# Nanobody design against a PTS EIIB type-2 domain

The target is the PTS EIIB type-2 domain-containing protein from the Terrabacteria group.

Target sequence: MKIVAVTACAGGIAHSYMAAEAIKKSAKKAGDEAKVEIQGSMGLENRLKQSEIDEADMVLLVANIAVREIGRFKGKKIVEIDPGKFVADGDKSLLLAKEKGGFIPTNQ

Starting nanobody, numbered sequentially along the chain: QVQLQESGGGLVQAGGSLRLSCAASGNISGIDVYGWYRQAPGKEREFVAGIAYEEPSYADSVKGRFTISRDNAKNTVYLQMNSLKPEDTAVYYCAAVDHKLGELYWGQGTQVTVSS

Folding the sequences together gives this model.
Amino acid sequence: MKIVAVTACAGGIAHSYMAAEAIKKSAKKAGDEAKVEIQGSMGLENRLKQSEIDEADMVLLVANIAVREIGRFKGKKIVEIDPGKFVADGDKSLLLAKEKGGFIPTNQ
Amino acid sequence: QVQLQESGGGLVQAGGSLRLSCAASGNISGIDVYGWYRQAPGKEREFVAGIAYEEPSYADSVKGRFTISRDNAKNTVYLQMNSLKPEDTAVYYCAAVDHKLGELYWGQGTQVTVSS
Repeated sequence: MKIVAVTACAGGIAHSYMAAEAIKKSAKKAGDEAKVEIQGSMGLENRLKQSEIDEADMVLLVANIAVREIGRFKGKKIVEIDPGKFVADGDKSLLLAKEKGGFIPTNQ
Repeated sequence: QVQLQESGGGLVQAGGSLRLSCAASGNISGIDVYGWYRQAPGKEREFVAGIAYEEPSYADSVKGRFTISRDNAKNTVYLQMNSLKPEDTAVYYCAAVDHKLGELYWGQGTQVTVSS
């Protein structure tokens, strides 16, 4: 899959970096492509290009504070996952995101 | 490969202090972000403090009591924990990110127990 993600954490920029790396690591392991933007108090790092957003199958918001410029994702499949859960178990969180987005079957 | 080794955990009375250390070894030239997480029995692992380059950040529950710092000469990150409370009892884990290689590393954990 092609995934674009945003991390924005109340715990601050270091926690946002940890979440971003957990996303990239789990996506790579699953054979997905992931591009991750990090939002912090000093601005946006690795800002997503609109072409990347438009090509993505899923928009993954890994945030526990408001995501800036959320209008860029209008019309996309948006899935939200808590940053703490993603850092703790990225592989499980990525599977949960795909289930929520309807890309894999929900467990009965 | 990167190895993270925590130390400095132990038993301390409420109101006391501990300093945790996380020594990084191996191919560490690309590591720019360190963090401390903790996990109490039956609870989810939670963020405590982190340092990205030179910028520290803290969970609200520890702000003003805990201080993260880094000694680049020793490749070691510290967590100074003051005014400890029983609620701080947990296994504390060091974590590190290598942005260039896209790697996330965890230590084995060190137990901190705060008695009342």

All structures and binding outcomes here are computed predictions, and none has been measured.

## Trial 1: Ile51 to Tyr, Val97 to Tyr

Ile51 in CDR2 grazes target Ala14, while Val97 in CDR3 rests against target Met18 and Glu21. Predicted binding is weaker than for the starting design, which remains the current lead. Tyr97 trades target Met18 for Tyr17, suggesting that the ring fits the valine's space poorly, though Tyr51 may contribute.

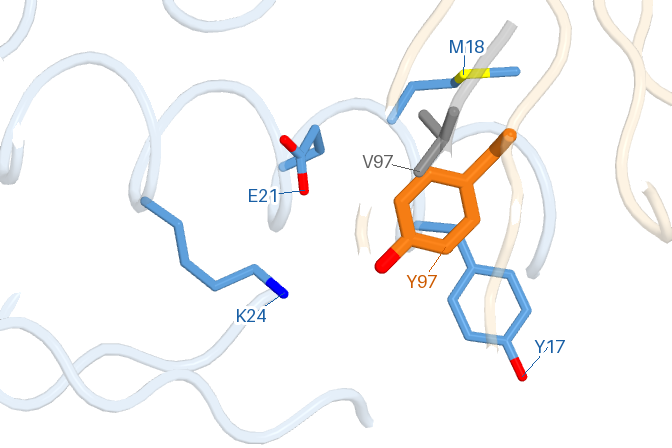
Val97 to Tyr near target Tyr17, Met18 and Glu21, with the old side chain gray, the new one orange and target residues blue. Each close-up shows one of several predicted models, with close polar atoms joined by dashes; the text counts only contacts that most of the models share.

## Trial 2: Ala95 to Leu, Leu104 to Ser

In CDR3, Ala95 contacts target Met18 and Leu104 contacts target Ala22. The pair is inferior by the score and is dropped. Ser104 shifts to target Glu21, and framework Trp106 loses target Val87. Crowding at 95 or lost hydrophobic surface at 104 could be responsible.

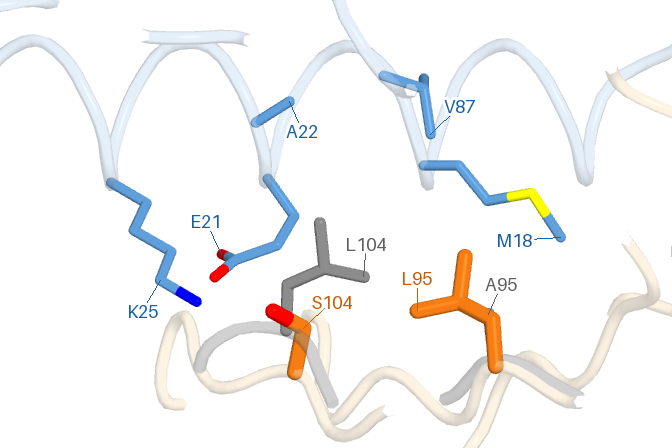
Ala95 to Leu and Leu104 to Ser near target Met18, Glu21 and Ala22.

## Trial 3: Ala52 to Ser, Leu104 to Arg

Ala52 in CDR2 nestles against target Ala14 and Tyr17, and Leu104 against target Ala22. These changes are predicted to be very harmful and are discarded. No reliable complex emerges, perhaps because both put polar groups into nonpolar contacts.

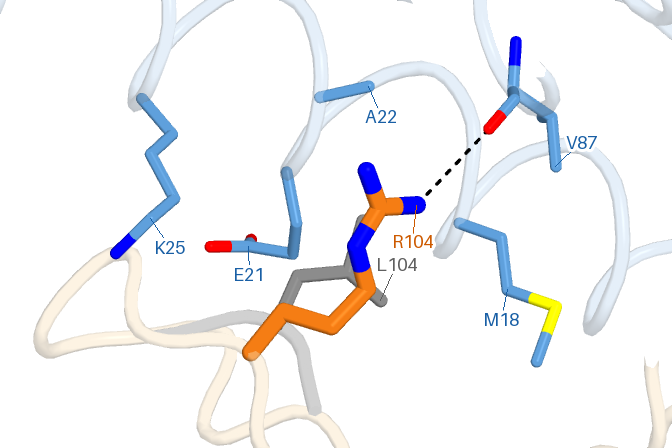
Leu104 to Arg near target Glu21, Ala22 and Lys25.

## Trial 4: His99 to Arg

His99 in CDR3 lies against target Tyr17. Predicted binding is stronger with arginine, and this design becomes the current lead. Arg99 keeps the ring contact and adds a salt bridge to target Glu45, a reach that its length and positive charge probably allow.

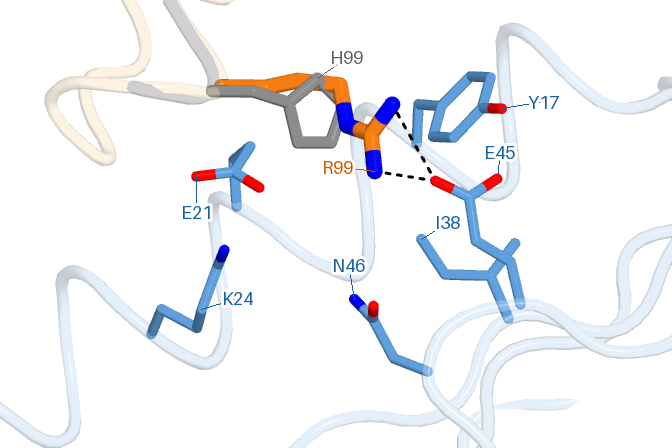
His99 to Arg near target Tyr17 and Glu45.

## Trial 5: Ser57 to Glu, Glu103 to Pro

Ser57 in CDR2 hydrogen-bonds to the backbone of target Gly11, and Glu103 in CDR3 brushes target Glu21. The result is far inferior by the score, so neither change stays. Glu57 bonds to the backbone of target Ile13 and Ala14, so the contacts do not explain the loss. Burying a charge or constraining CDR3 with proline might.

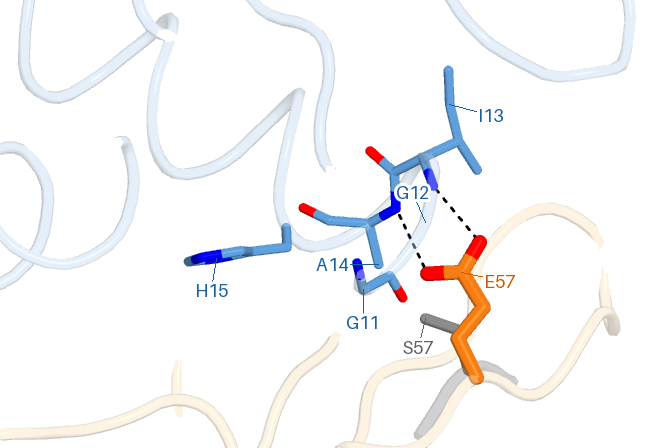
Ser57 to Glu beside target Gly11 through His15.

## Trial 6: Gly50 to Trp, Tyr58 to Leu

These CDR2 residues make only slight contact, Gly50 with target Ala14 and Tyr58 with target Gly11. Predicted binding is much weaker, and the current lead stands. The model cannot place the nanobody with confidence. Tryptophan may not fit where glycine sat, but its effect is not isolated.

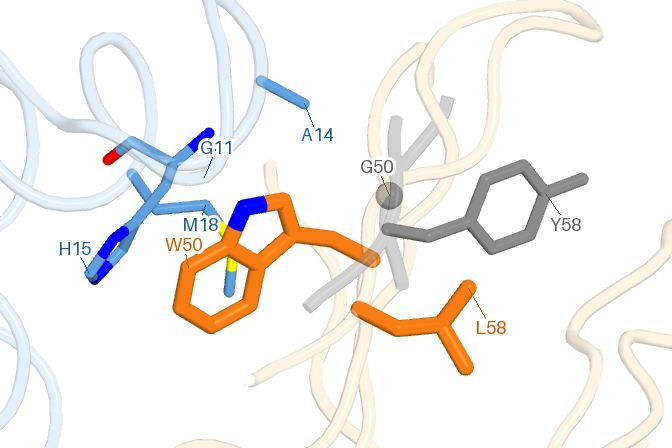
Gly50 to Trp and Tyr58 to Leu near target Gly11, Ala14 and His15.

## Trial 7: Tyr53 to Arg

Tyr53 in CDR2 skims target Tyr17. The change is predicted to be harmless but brings no gain and is not kept. Arg53 finds no consistent partner, suggesting that the original contact contributes little.

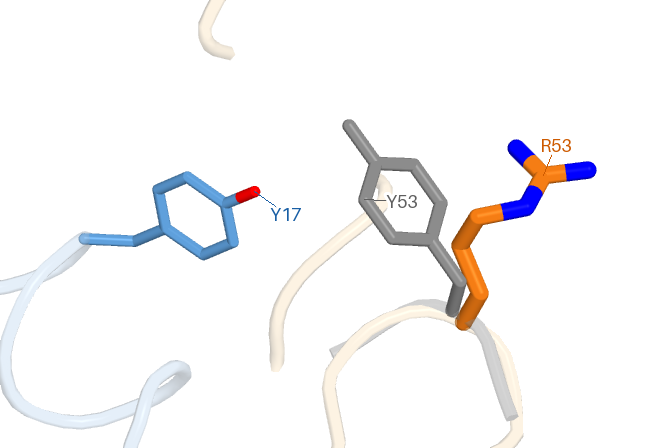
Tyr53 to Arg near target Tyr17.

## Trial 8: Tyr34 to Ile, Tyr53 to Phe

Tyr34 in CDR1 lightly touches target Ala14 and Met18, as Tyr53 does target Tyr17. This design is superior by the score and becomes the current lead. Phe53 settles against target Tyr17, while Ile34 stays peripheral.

Elsewhere, binder Val33 gains target Met18, framework Arg45 meets target Ala88, and binder Glu103 forms a salt bridge with target Lys25. The nanobody seems to seat more closely, though neither change can be credited alone.

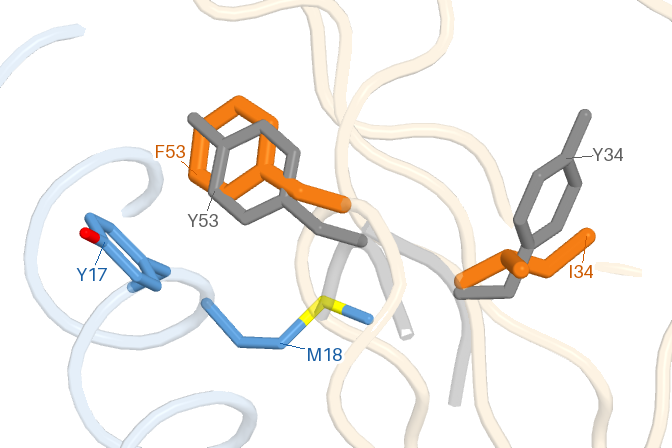
Tyr34 to Ile and Tyr53 to Phe near target Tyr17 and Met18.

## Trial 9: Arg99 to Gln, Leu104 to Asn

Arg99 contacts target Tyr17 and Glu45, and Leu104 covers target Ala22. Predicted binding is far weaker, so both changes are rejected. Gln99 retains the ring contact without the salt bridge, while Asn104 swaps its packing for a hydrogen bond to target Lys25. That bond probably cannot repay both losses.

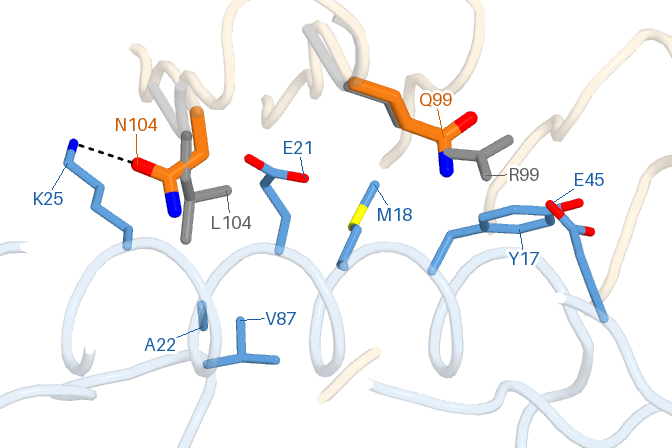
Arg99 to Gln and Leu104 to Asn near target Tyr17, Ala22, Lys25 and Glu45.

## Trial 10: Ala95 to Pro, Leu104 to Phe

Ala95 again starts against target Met18, and Leu104 against target Ala22. The combination is predicted to be harmful and is set aside. Phe104 spreads across target Met18, Glu21 and Ala22, but binder Glu103 loses its salt bridge. The ring may displace the loop, or proline may distort its base.

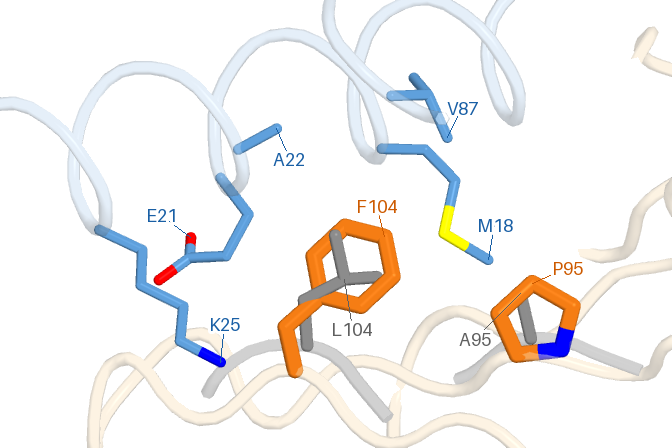
Ala95 to Pro and Leu104 to Phe near target Met18, Glu21 and Ala22.

## Trial 11: Phe53 to Trp, Gly102 to Thr

Phe53 leans on target Tyr17, while Gly102 in CDR3 hardly reaches target Glu21 and Lys25. Predicted binding is stronger, and both changes enter the current lead. Trp53 keeps the aromatic contact, Thr102 lies against target Lys24 and Lys25, and binder Ser57 gains a bond to the backbone of target Ile13. The added surface plausibly outweighs binder Arg99 now sitting near the like-charged target Lys24.

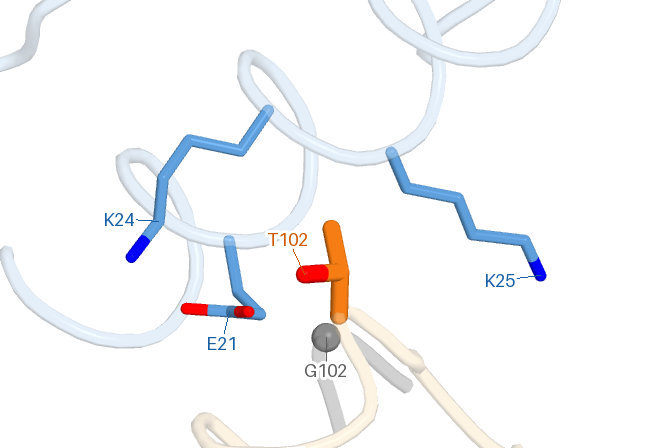
Gly102 to Thr near target Glu21, Lys24 and Lys25.

## Trial 12: Leu101 to Asn

Leu101 in CDR3 just brushes target Lys28. The design is about level by the score, leaving the current lead in place. Asn101 is equally peripheral, which may explain the tolerance, although some packing elsewhere lapses.

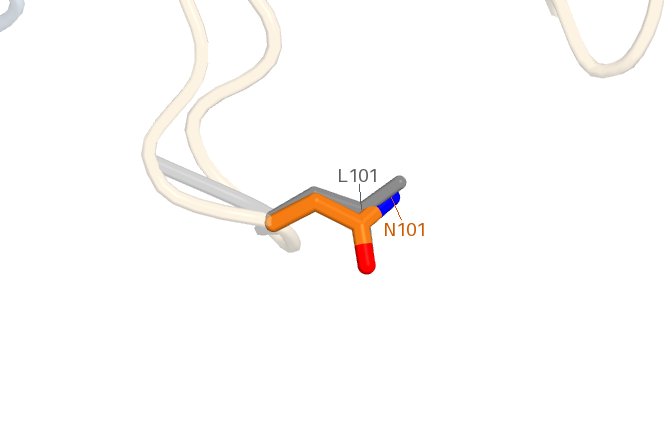
Leu101 to Asn, with no target residue close enough to draw.

## Trial 13: Glu55 to Tyr, Tyr58 to Asn

In CDR2, Glu55 touches target Ile13, and the backbone of Tyr58 hydrogen-bonds to that of target Gly11. Predicted binding is essentially unchanged, and the pair is not adopted. Asn58 preserves the bond, which needs no particular side chain. Tyr55 has no lasting contact, a loss perhaps offset by a salt bridge from framework Glu44 to target Lys85.

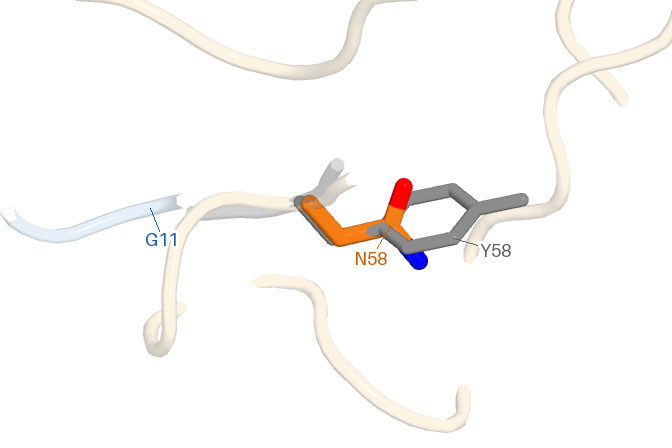
Tyr58 to Asn beside target Gly11.

## Trial 14: Tyr58 to Phe, Arg99 to Thr

Tyr58 bonds to target Gly11 through its backbone, and Arg99 spans target Tyr17, Glu21 and Glu45. The variant is inferior by the score and is dropped. Phe58 keeps its bond, but short, neutral Thr99 reaches only target Glu21. As with glutamine, the missing salt bridge is a likely cost.

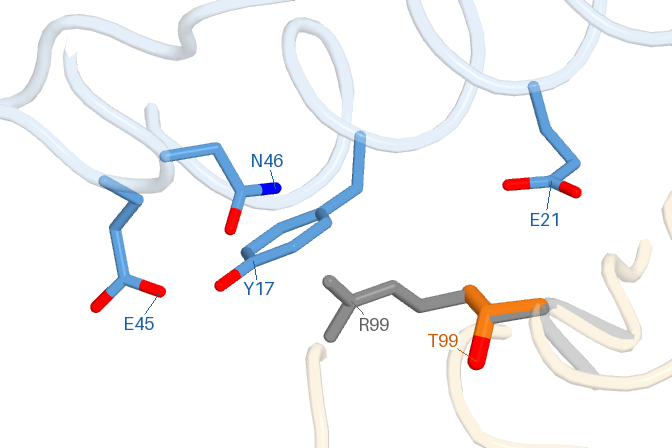
Arg99 to Thr near target Tyr17, Glu21 and Glu45.

## Trial 15: Tyr58 to Phe, Glu103 to Lys

Tyr58 has its backbone bond to target Gly11, and Glu103 pairs with target Lys25. Together the changes are predicted to be harmful, so the current lead holds. The backbone bond survives, but Lys103 cannot pair with another lysine. Charge reversal is the likelier cause, though Phe58 is never tested alone.

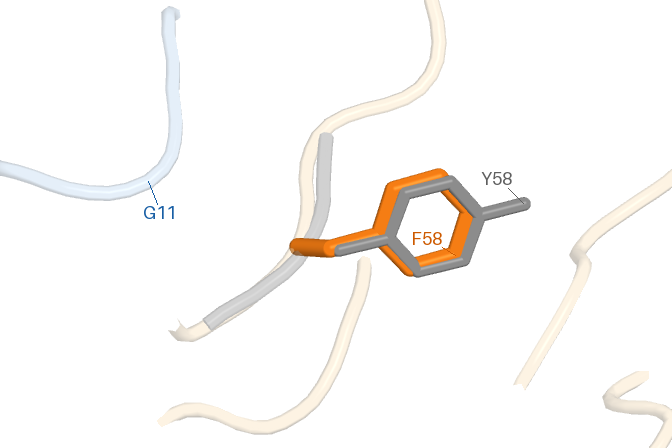
Tyr58 to Phe beside target Gly11.

## Trial 16: Ala95 to Trp

Ala95 sits against target Met18 at the base of CDR3. With tryptophan, predicted binding is much weaker, and alanine stays. No dependable binding arrangement is found. This single change suggests a tight space, consistent with the leucine and proline trials.

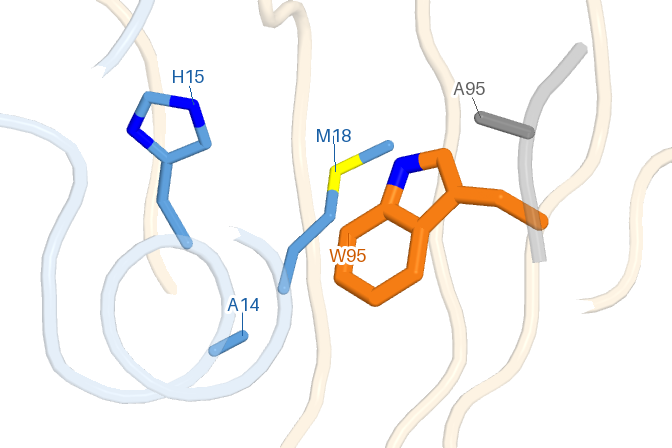
Ala95 to Trp near target Ala14, His15 and Met18.

## Trial 17: Ala52 to Val, Leu104 to Ala

Ala52 fits against target Ala14 and Tyr17, while Leu104 contacts target Ala22 and bonds through its backbone to target Lys25. By the score, the result is far inferior and is not retained. Val52 shifts toward target Ile13, Ala104 moves to target Glu21, and binder Trp53 loses target Tyr17. Extra bulk at one site and too little at the other may unseat both loops.

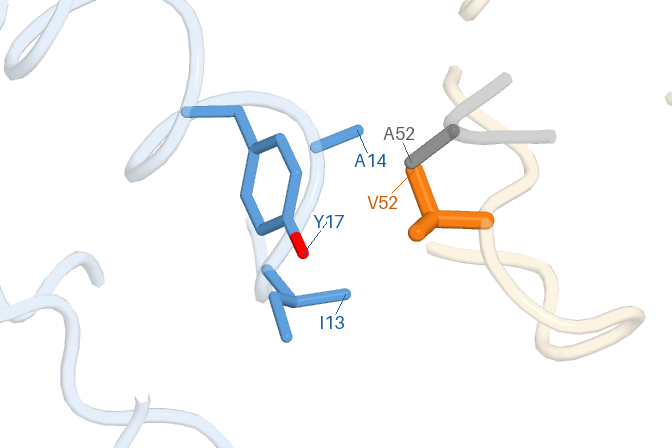
Ala52 to Val near target Ile13, Ala14 and Tyr17.

## What the predictions favor for this target

The best design comes from trial 11 and carries Ile34, Trp53, Arg99 and Thr102. Its predicted binding is far stronger than that of the starting nanobody, and its interface is modelled with confidence.

Final sequence: QVQLQESGGGLVQAGGSLRLSCAASGNISGIDVIGWYRQAPGKEREFVAGIAWEEPSYADSVKGRFTISRDNAKNTVYLQMNSLKPEDTAVYYCAAVDRKLTELYWGQGTQVTVSS

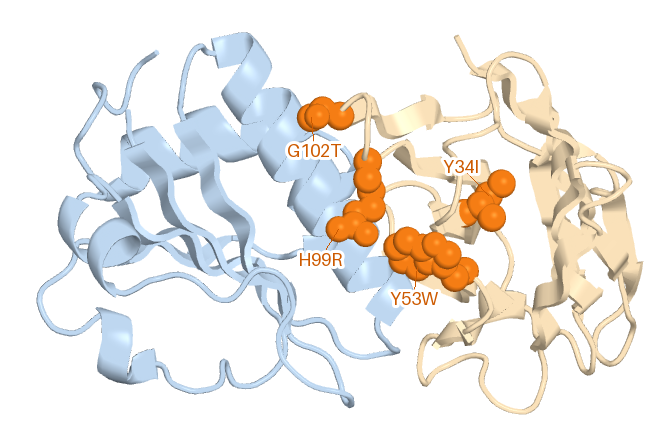
The final complex, with the target pale blue, the binder pale orange and side chains that differ from the start as orange spheres.

The predictions favor close, largely nonpolar packing on the target helix bearing Ala14, Tyr17, Met18 and Ala22. Binder Val33, Ala52, Ala95 and Val97 supply compact side chains, with an aromatic ring at 53 and leucine at 104. Every replacement of Leu104 fares worse, though always alongside another change. Framework Tyr37, Phe47 and Trp106, all left unchanged, cover target His15 and Val87, while binder Ser57 and Tyr58 bond to the backbone of the target's Gly11 to Ala14 stretch.

Around this core, the favored binder has a long positive side chain at 99 for target Glu45, an acid at 103 for target Lys25, and threonine at 102 against target Lys24 and Lys25. Binder positions 55 and 101 appear more forgiving. The predictions argue against bulk at binder position 95 and, less directly, against enlarging 50, 52 or 97, making 104 polar, or giving up either salt bridge.